Mutating a nanobody against the phosphocarrier protein HPr

The starting design was a 122-residue nanobody modelled against the strands and adjoining loops of the phosphocarrier protein HPr, from the Terrabacteria group. All structures and binding outcomes here were computed, not measured.

Target sequence: MSLEGKGESDQVKQFPYTVKDPLGLHARPAGLLVQTARGLDSTVAIIKGGTAVEATRIIALMTLGVRQGDQITVTVQGGDEERSIAVLERFFRENL

Starting nanobody: QVQLQESGGGLVQPGGSLRLSCAASGFTFSDHKMYWVRQAPEKGLEWVSTISADGGLTYYKDSVKGRFTVSRDNAKNTLYLQMNSLKPEDAAQYYCARPVVDQGRLGLRMYRGQGTQVTVSS

Predicted complex (target, then binder):
Amino acid sequence: MSLEGKGESDQVKQFPYTVKDPLGLHARPAGLLVQTARGLDSTVAIIKGGTAVEATRIIALMTLGVRQGDQITVTVQGGDEERSIAVLERFFRENL
Amino acid sequence: QVQLQESGGGLVQPGGSLRLSCAASGFTFSDHKMYWVRQAPEKGLEWVSTISADGGLTYYKDSVKGRFTVSRDNAKNTLYLQMNSLKPEDAAQYYCARPVVDQGRLGLRMYRGQGTQVTVSS
């Protein structure tokens, strides 16, 4: 079940993102995303078209087939979710 | 299927110590970050601690830093929480947890066990 009870919603924290990089989620930004996700106290997933991949899994991320113009959802669960969201929003803005 | 079973709770006095264990099966334990969460009566779940898949990175809620230590033994598929200097506000049902990463539209869910009770009273 979702976490709840500190006066906050029990929904998983998440944000949508439309990929701008002409090559999509290719090896370089995928590797940087893995590094970023590994350093967070949250579990991060990337969702495209109903398929969810944990962001620490480089092969699965690249197999997801994220291209320029695709909208993905980035989900964050556990730990300091607000801080993790902020880190990830900046990451996507700067690298994808 | 994924199974998690917590143990090691009990009754202690303020300032006391307990060590919780969580036995995991039904998934590749060493591939996943693991979490300790807790729930006090009539309250929601509260994050306590996170440990990376290899155990090299640990994270704690501010109110437990310096008192709690999370660890794991990947050869035994077991997660631990050493709790020292326990306070009344630490009293709760404690769960180990692993988020579910699936295609659900209602967001992520957590696999967790039945929990183990920690009671702190003078």

Numbering runs sequentially along each chain, with no antibody scheme. In the binder's CDR1, K33 hydrogen-bonded to the target backbone at A37, L40 and S42, where a helix ran into a loop, while Y35 reached target T43 and Q77. From CDR2, T50 and Y59 held the loop around target D41. In CDR3, P99, L108 and M110 gathered around target Q77, and V101 met target A52. Framework residues L45 and W47 rested on target L3 and G79, respectively. Each design below was compared with the baseline, meaning the best design up to that point.

The first design carried Y35T in CDR1. The tyrosine had hydrogen-bonded to the side chain of target T43 and the backbone of T43 and Q77, and lay against G78. Predicted binding strength was lower than for the baseline. The variant could not be placed reliably, but threonine was probably too short to reach across to both target strands.

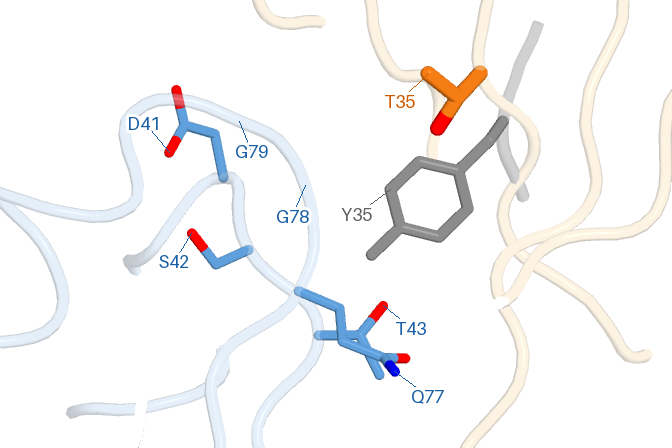
Binder Y35T near target T43, Q77 and G78, with the old side chain gray, the new one orange and target residues blue. In every panel, a dashed line is a polar contact in that particular model; some don't hold up in repeat predictions, and the text doesn't count them.

Y35A replaced the same tyrosine, the link to target T43 and Q77, with a methyl side chain. Put simply, this binder was expected to stick less tightly. Again no dependable pose emerged. Both small replacements, polar or not, suggested that the site needed the ring's bulk or its far-reaching hydroxyl.

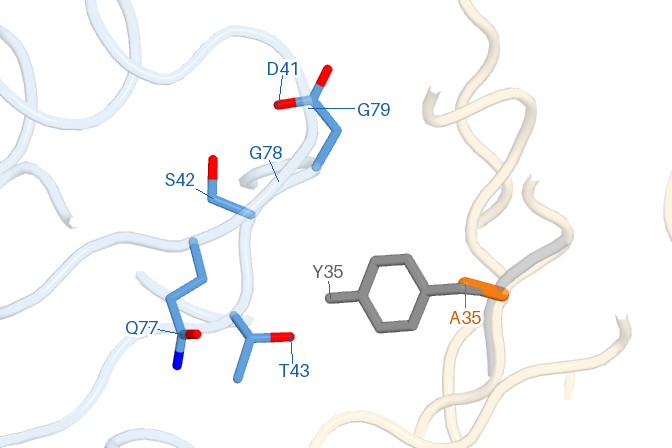
Binder Y35A beside target D41 to T43 and Q77 to G79.

In CDR2, T50K put a lysine where threonine had touched target D41 and hydrogen-bonded to its backbone. The prediction was a poorer binder than the baseline, with no settled pose. A positive charge beside an aspartate sounds attractive, but lysine may have been too long for such a close approach.

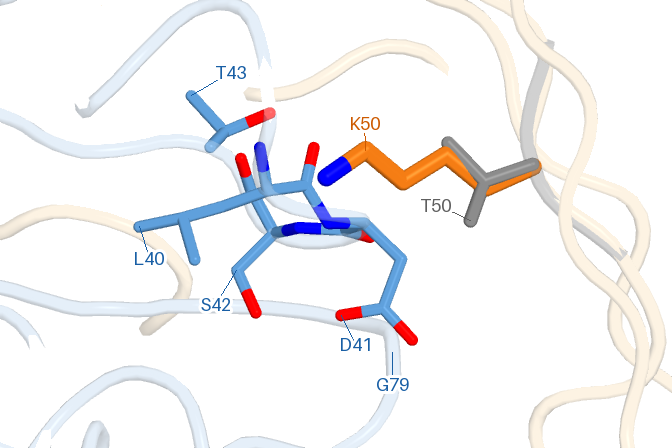
Binder T50K laid onto the baseline's pose, near target L40, D41 and G79.

D31P changed a CDR1 aspartate that only grazed target R57. Computed affinity improved greatly, and D31P was carried forward. Proline made just as little contact with R57, so the local contacts did not explain the gain. Elsewhere, binder V101 gained contact with target E54, and binder Q103 settled against target A52 and bonded to its backbone, although binder Y35 lost its bond to the Q77 backbone. Proline restricts backbone motion, so it may have held CDR1 in a shape that helped the whole binder seat.

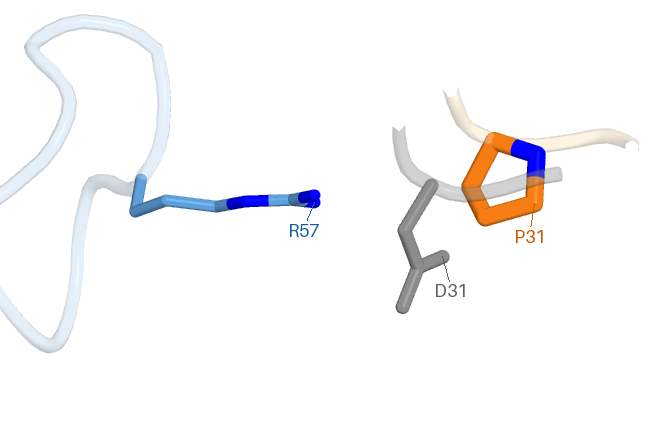
Binder D31P with target R57.

The next design combined Q103E and L106I in CDR3. Q103 had the contacts with target A52 just described, while L106 lay against target V12 and bonded through its own backbone to target T75. Together the mutations sharply weakened modelled binding. Neither new residue kept a lasting contact, and the binder shifted. Glutamate lacks glutamine's hydrogen-bond donor, and isoleucine branches closer to the backbone than leucine; either change could have disturbed the loop.

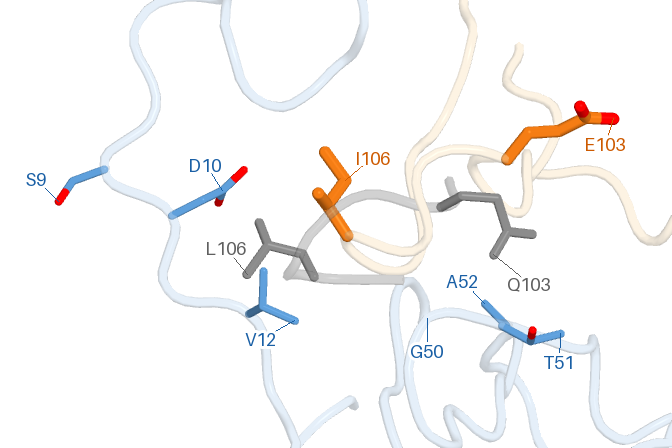
Binder Q103E and L106I, with target residues including V12, T51 and A52.

P99N changed a CDR3 proline that rested on target T43. Predicted binding strength came out higher than for the baseline, and the mutation joined D31P. Asparagine kept that packing and added hydrogen bonds to target T43 and Q77, while the backbone of binder M110 also bonded to Q77. A small amide seemed well suited to these polar strand residues, to which proline could donate no hydrogen bond.

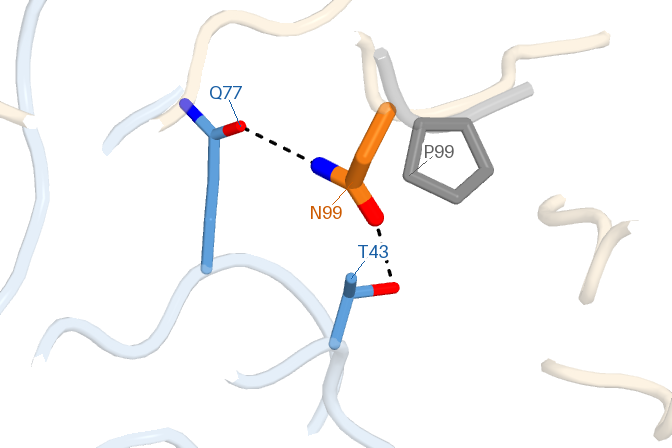
Binder P99N with target T43 and Q77.

H32Y in CDR1 and M110W in CDR3 came together. H32 had no consistent target contact, whereas M110 touched target Q77 and made the backbone bond to it. In short, the pair was predicted to make the binder stick more tightly, and both entered the baseline. Y32 only brushed target R57. W110 covered target Q77 and G78, and its backbone now bonded to target D10. Its neighbours R109 and Y111 picked up target D10 and L3, respectively. The broad indole ring offered a plausible explanation, though neither mutation was added alone.

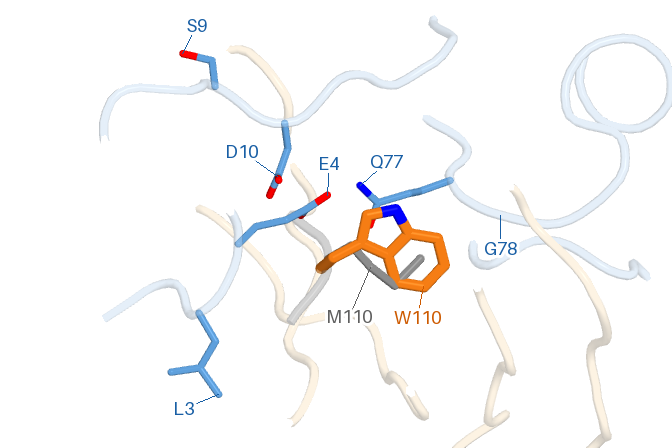
Binder M110W, with target residues including L3, D10, Q77 and G78.

R109W replaced the CDR3 arginine that lay against target D10 and formed a salt bridge with it. The result was likely a poorer binder than the baseline, by prediction. Tryptophan merely skimmed target K6 and Q77. Binder R105 lost its backbone bond to target Q14, and binder L106 moved from target V12 and T75 to I47, G50 and T51. Losing the charge pair probably let this part of the loop drift.

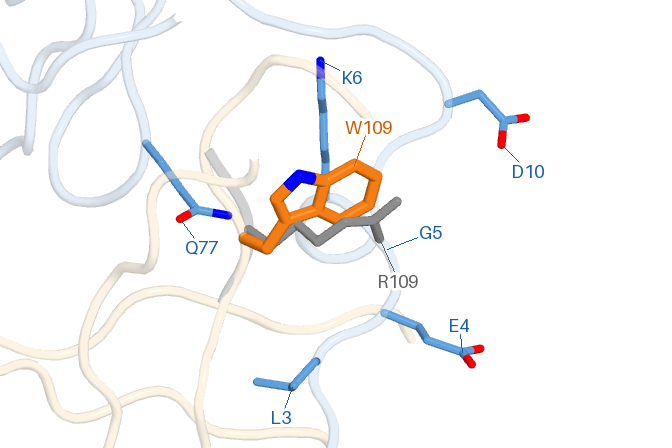
Binder R109W near target K6, D10 and Q77.

K33G was then paired with R109H. K33 in CDR1 had bonded to the backbone of target A37, L40 and S42, and R109 had paired with target D10. Predicted affinity worsened greatly, and no trustworthy pose was found. Lysine's ammonium group suits the exposed carbonyls at a helix end, which glycine cannot reach, and histidine is shorter than arginine and mostly uncharged. Either loss, or both, could have been responsible.

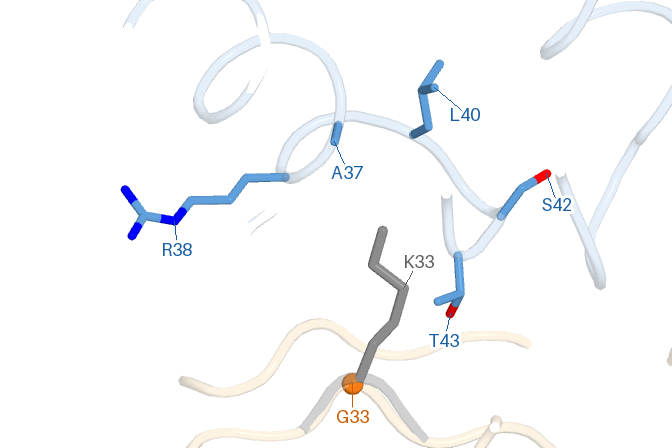
Binder K33G laid onto the baseline's pose, near target A37, L40 and S42.

Another design combined K33P with Y111K, changing the same lysine at the target's helix end and the CDR3 tyrosine that leaned on target L3. This greatly weakened computed binding and left the binder's placement uncertain. Proline could not supply lysine's hydrogen bonds, and a charged residue was presumably a poor partner for leucine, but their separate effects were unknown.

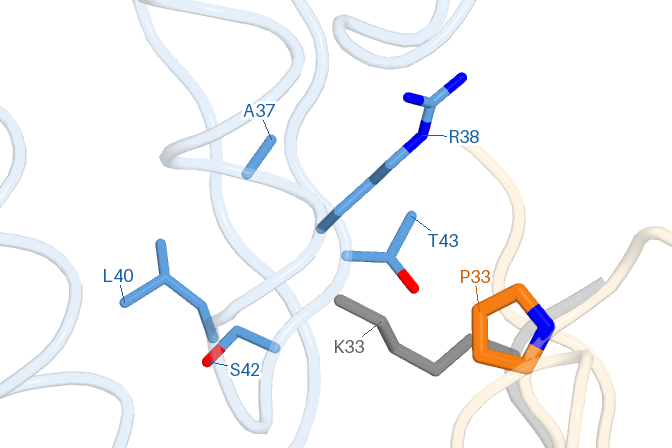
Binder K33P superimposed on the baseline's pose, with target A37, L40 and S42.

G107L added a side chain to a CDR3 glycine that lightly touched target A45, I47 and A52. Modelled binding strength was far lower than for the baseline. With no reliable pose, the cause remained a guess: leucine may have lacked room against the strands, or the loop may have needed a backbone turn that favors glycine. Light contact evidently did not mean the position was free to change.

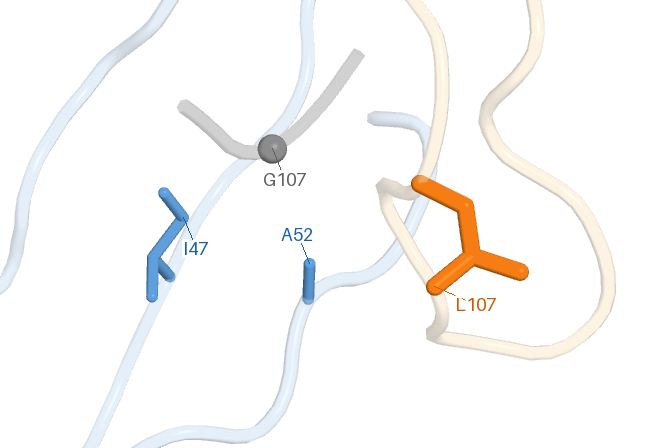
Binder G107L laid onto the baseline's pose, beside target I47 and A52.

W110L exchanged the CDR3 tryptophan, which covered target Q77 and G78 and bonded through its backbone to D10. Simply put, the binder was predicted to hold on much less tightly. Leucine found no stable contact, the pose moved, and binder R105 and L106 lost their backbone bonds to target Q14 and T75. Hydrophobicity alone was apparently insufficient, and the large flat ring may have steadied much of CDR3.

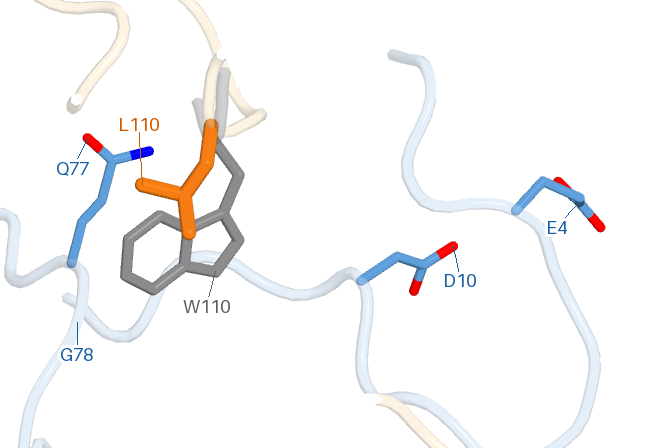
Binder W110L with target E4, D10, Q77 and G78.

D102F altered a CDR3 aspartate that had only glancing contact with target A52. The variant was expected to be a much poorer binder than the baseline. Phenylalanine hardly engaged target V12 and A52, while binder Q103 lost its hold on A52 and binder Y59 came off target L40. The aspartate may have supported the loop shape that positioned Q103.

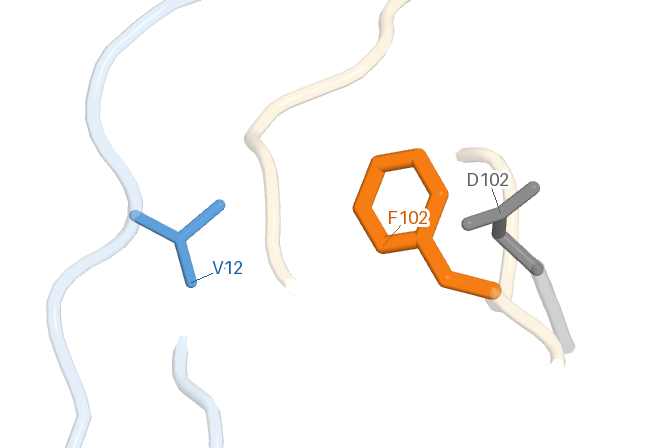
Binder D102F with target V12.

T50H returned to the CDR2 threonine that touched target D41 and bonded to its backbone. Computed affinity dropped steeply. Histidine still lay against D41 but made no hydrogen bond. Binder Y35 lost its bond to the target Q77 backbone, and binder Y59 and R105 lost contact with target L40 and Q14, respectively. The ring probably crowded a spot sized for a small hydroxyl-bearing residue.

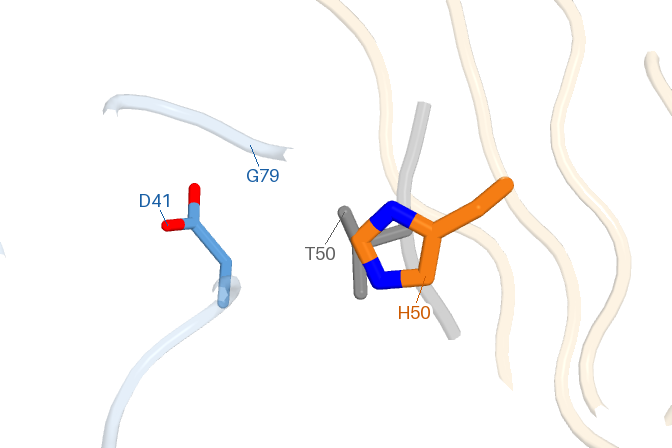
Binder T50H with target D41 and G79.

W110R put a long, positive side chain in place of the tryptophan lying over target Q77 and G78. It weakened predicted binding by a wide margin. Arginine formed a salt bridge with target D10 and a backbone-to-backbone bond with E8, but gave up the packing on Q77 and G78. Binder Y35, R105 and Y111 also lost contacts with target Q77, Q14 and L3, respectively. Taken with W110L, this suggested that the aromatic surface mattered more than an added charge pair.

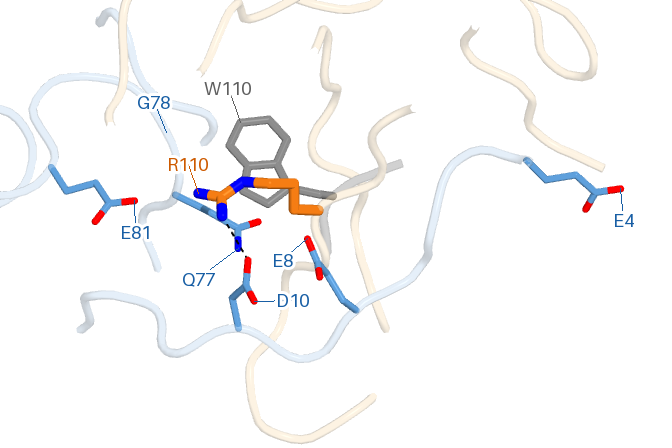
Binder W110R near target E8, D10, Q77 and G78.

Y35R and G107H were made together, changing the CDR1 tyrosine that bridged target T43 and Q77 and the CDR3 glycine near target A45, I47 and A52. Predicted binding strength was far below the baseline's, and no convincing pose emerged. Other replacements at each position had already fared poorly, so both mutations may have contributed.

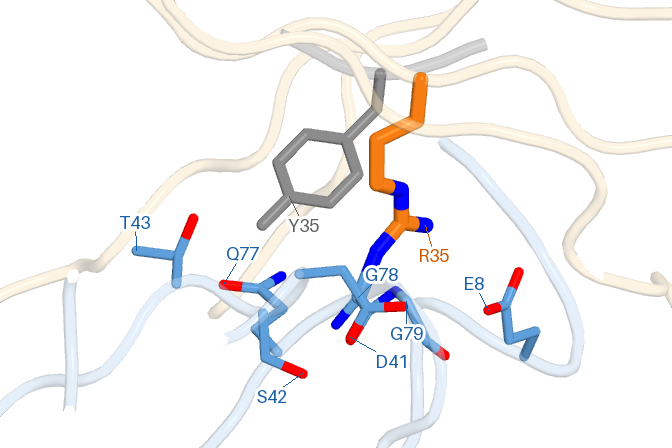
Binder Y35R, with target residues including D41, T43, Q77 and G78.

T50K was tried again, now on the baseline carrying D31P, H32Y, P99N and M110W, where the threonine still bonded to the backbone of target D41. In plain terms, the binder was expected to stick less tightly. Lysine touched D41 and bonded to the target L40 backbone, but the binder shifted. Binder K33 left target A37, L40 and S42 for contact with T43 and a salt bridge with E54. Accommodating the longer side chain seemingly cost the original grip on the helix end.

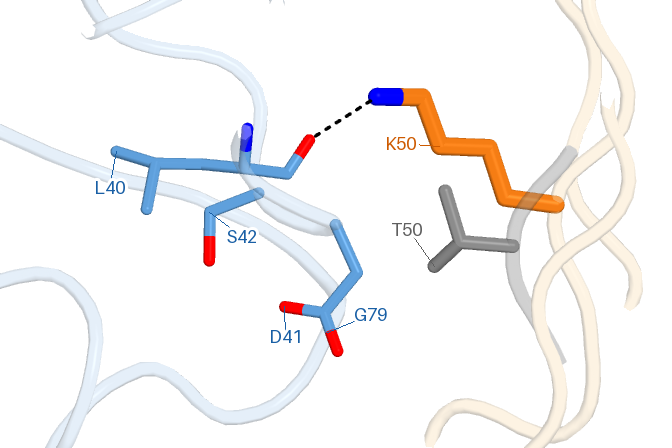
Binder T50K with target L40, D41, S42 and G79.

The best design overall carried D31P, H32Y, P99N and M110W. It was predicted to bind far better than the starting nanobody, and its interface was modelled with confidence.

Final nanobody: QVQLQESGGGLVQPGGSLRLSCAASGFTFSPYKMYWVRQAPEKGLEWVSTISADGGLTYYKDSVKGRFTVSRDNAKNTLYLQMNSLKPEDAAQYYCARNVVDQGRLGLRWYRGQGTQVTVSS

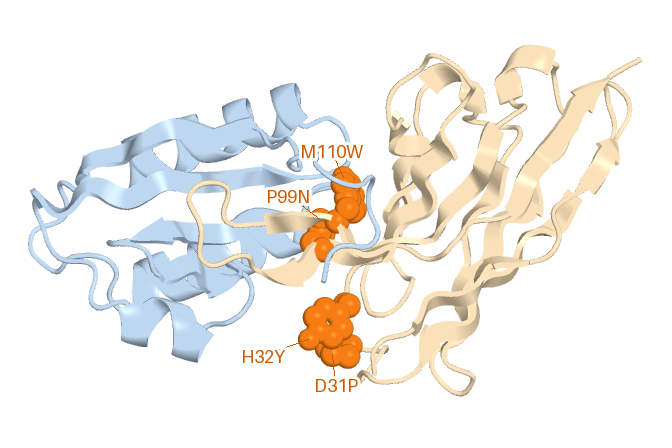
The whole final complex, with the target pale blue, the binder pale orange and side chains that differ from the start as orange spheres.

For this target, the predictions favored a binder that hydrogen-bonded to the exposed backbone from A37 to T43. On the binder, that meant lysine at 33, a long aromatic with a hydroxyl at 35, a small threonine at 50 and tyrosine at 59, although K33 was only mutated in pairs and Y59 never was. Around target T43, Q77 and G78, they favored a short amide at binder 99 and a broad aromatic at 110, with L108 lying across the strands. Binder R109 supplied the positive partner for target D10, binder Q103 and L106 held target A52, V12 and T75, and proline at binder 31 helped despite scarcely meeting the target.

The predictions argued against shrinking binder Y35, enlarging T50, trading W110 for leucine or arginine, and putting bulky hydrophobic residues at D102, G107 or R109. New salt bridges did not compensate in the designs that lost established packing and backbone hydrogen bonds.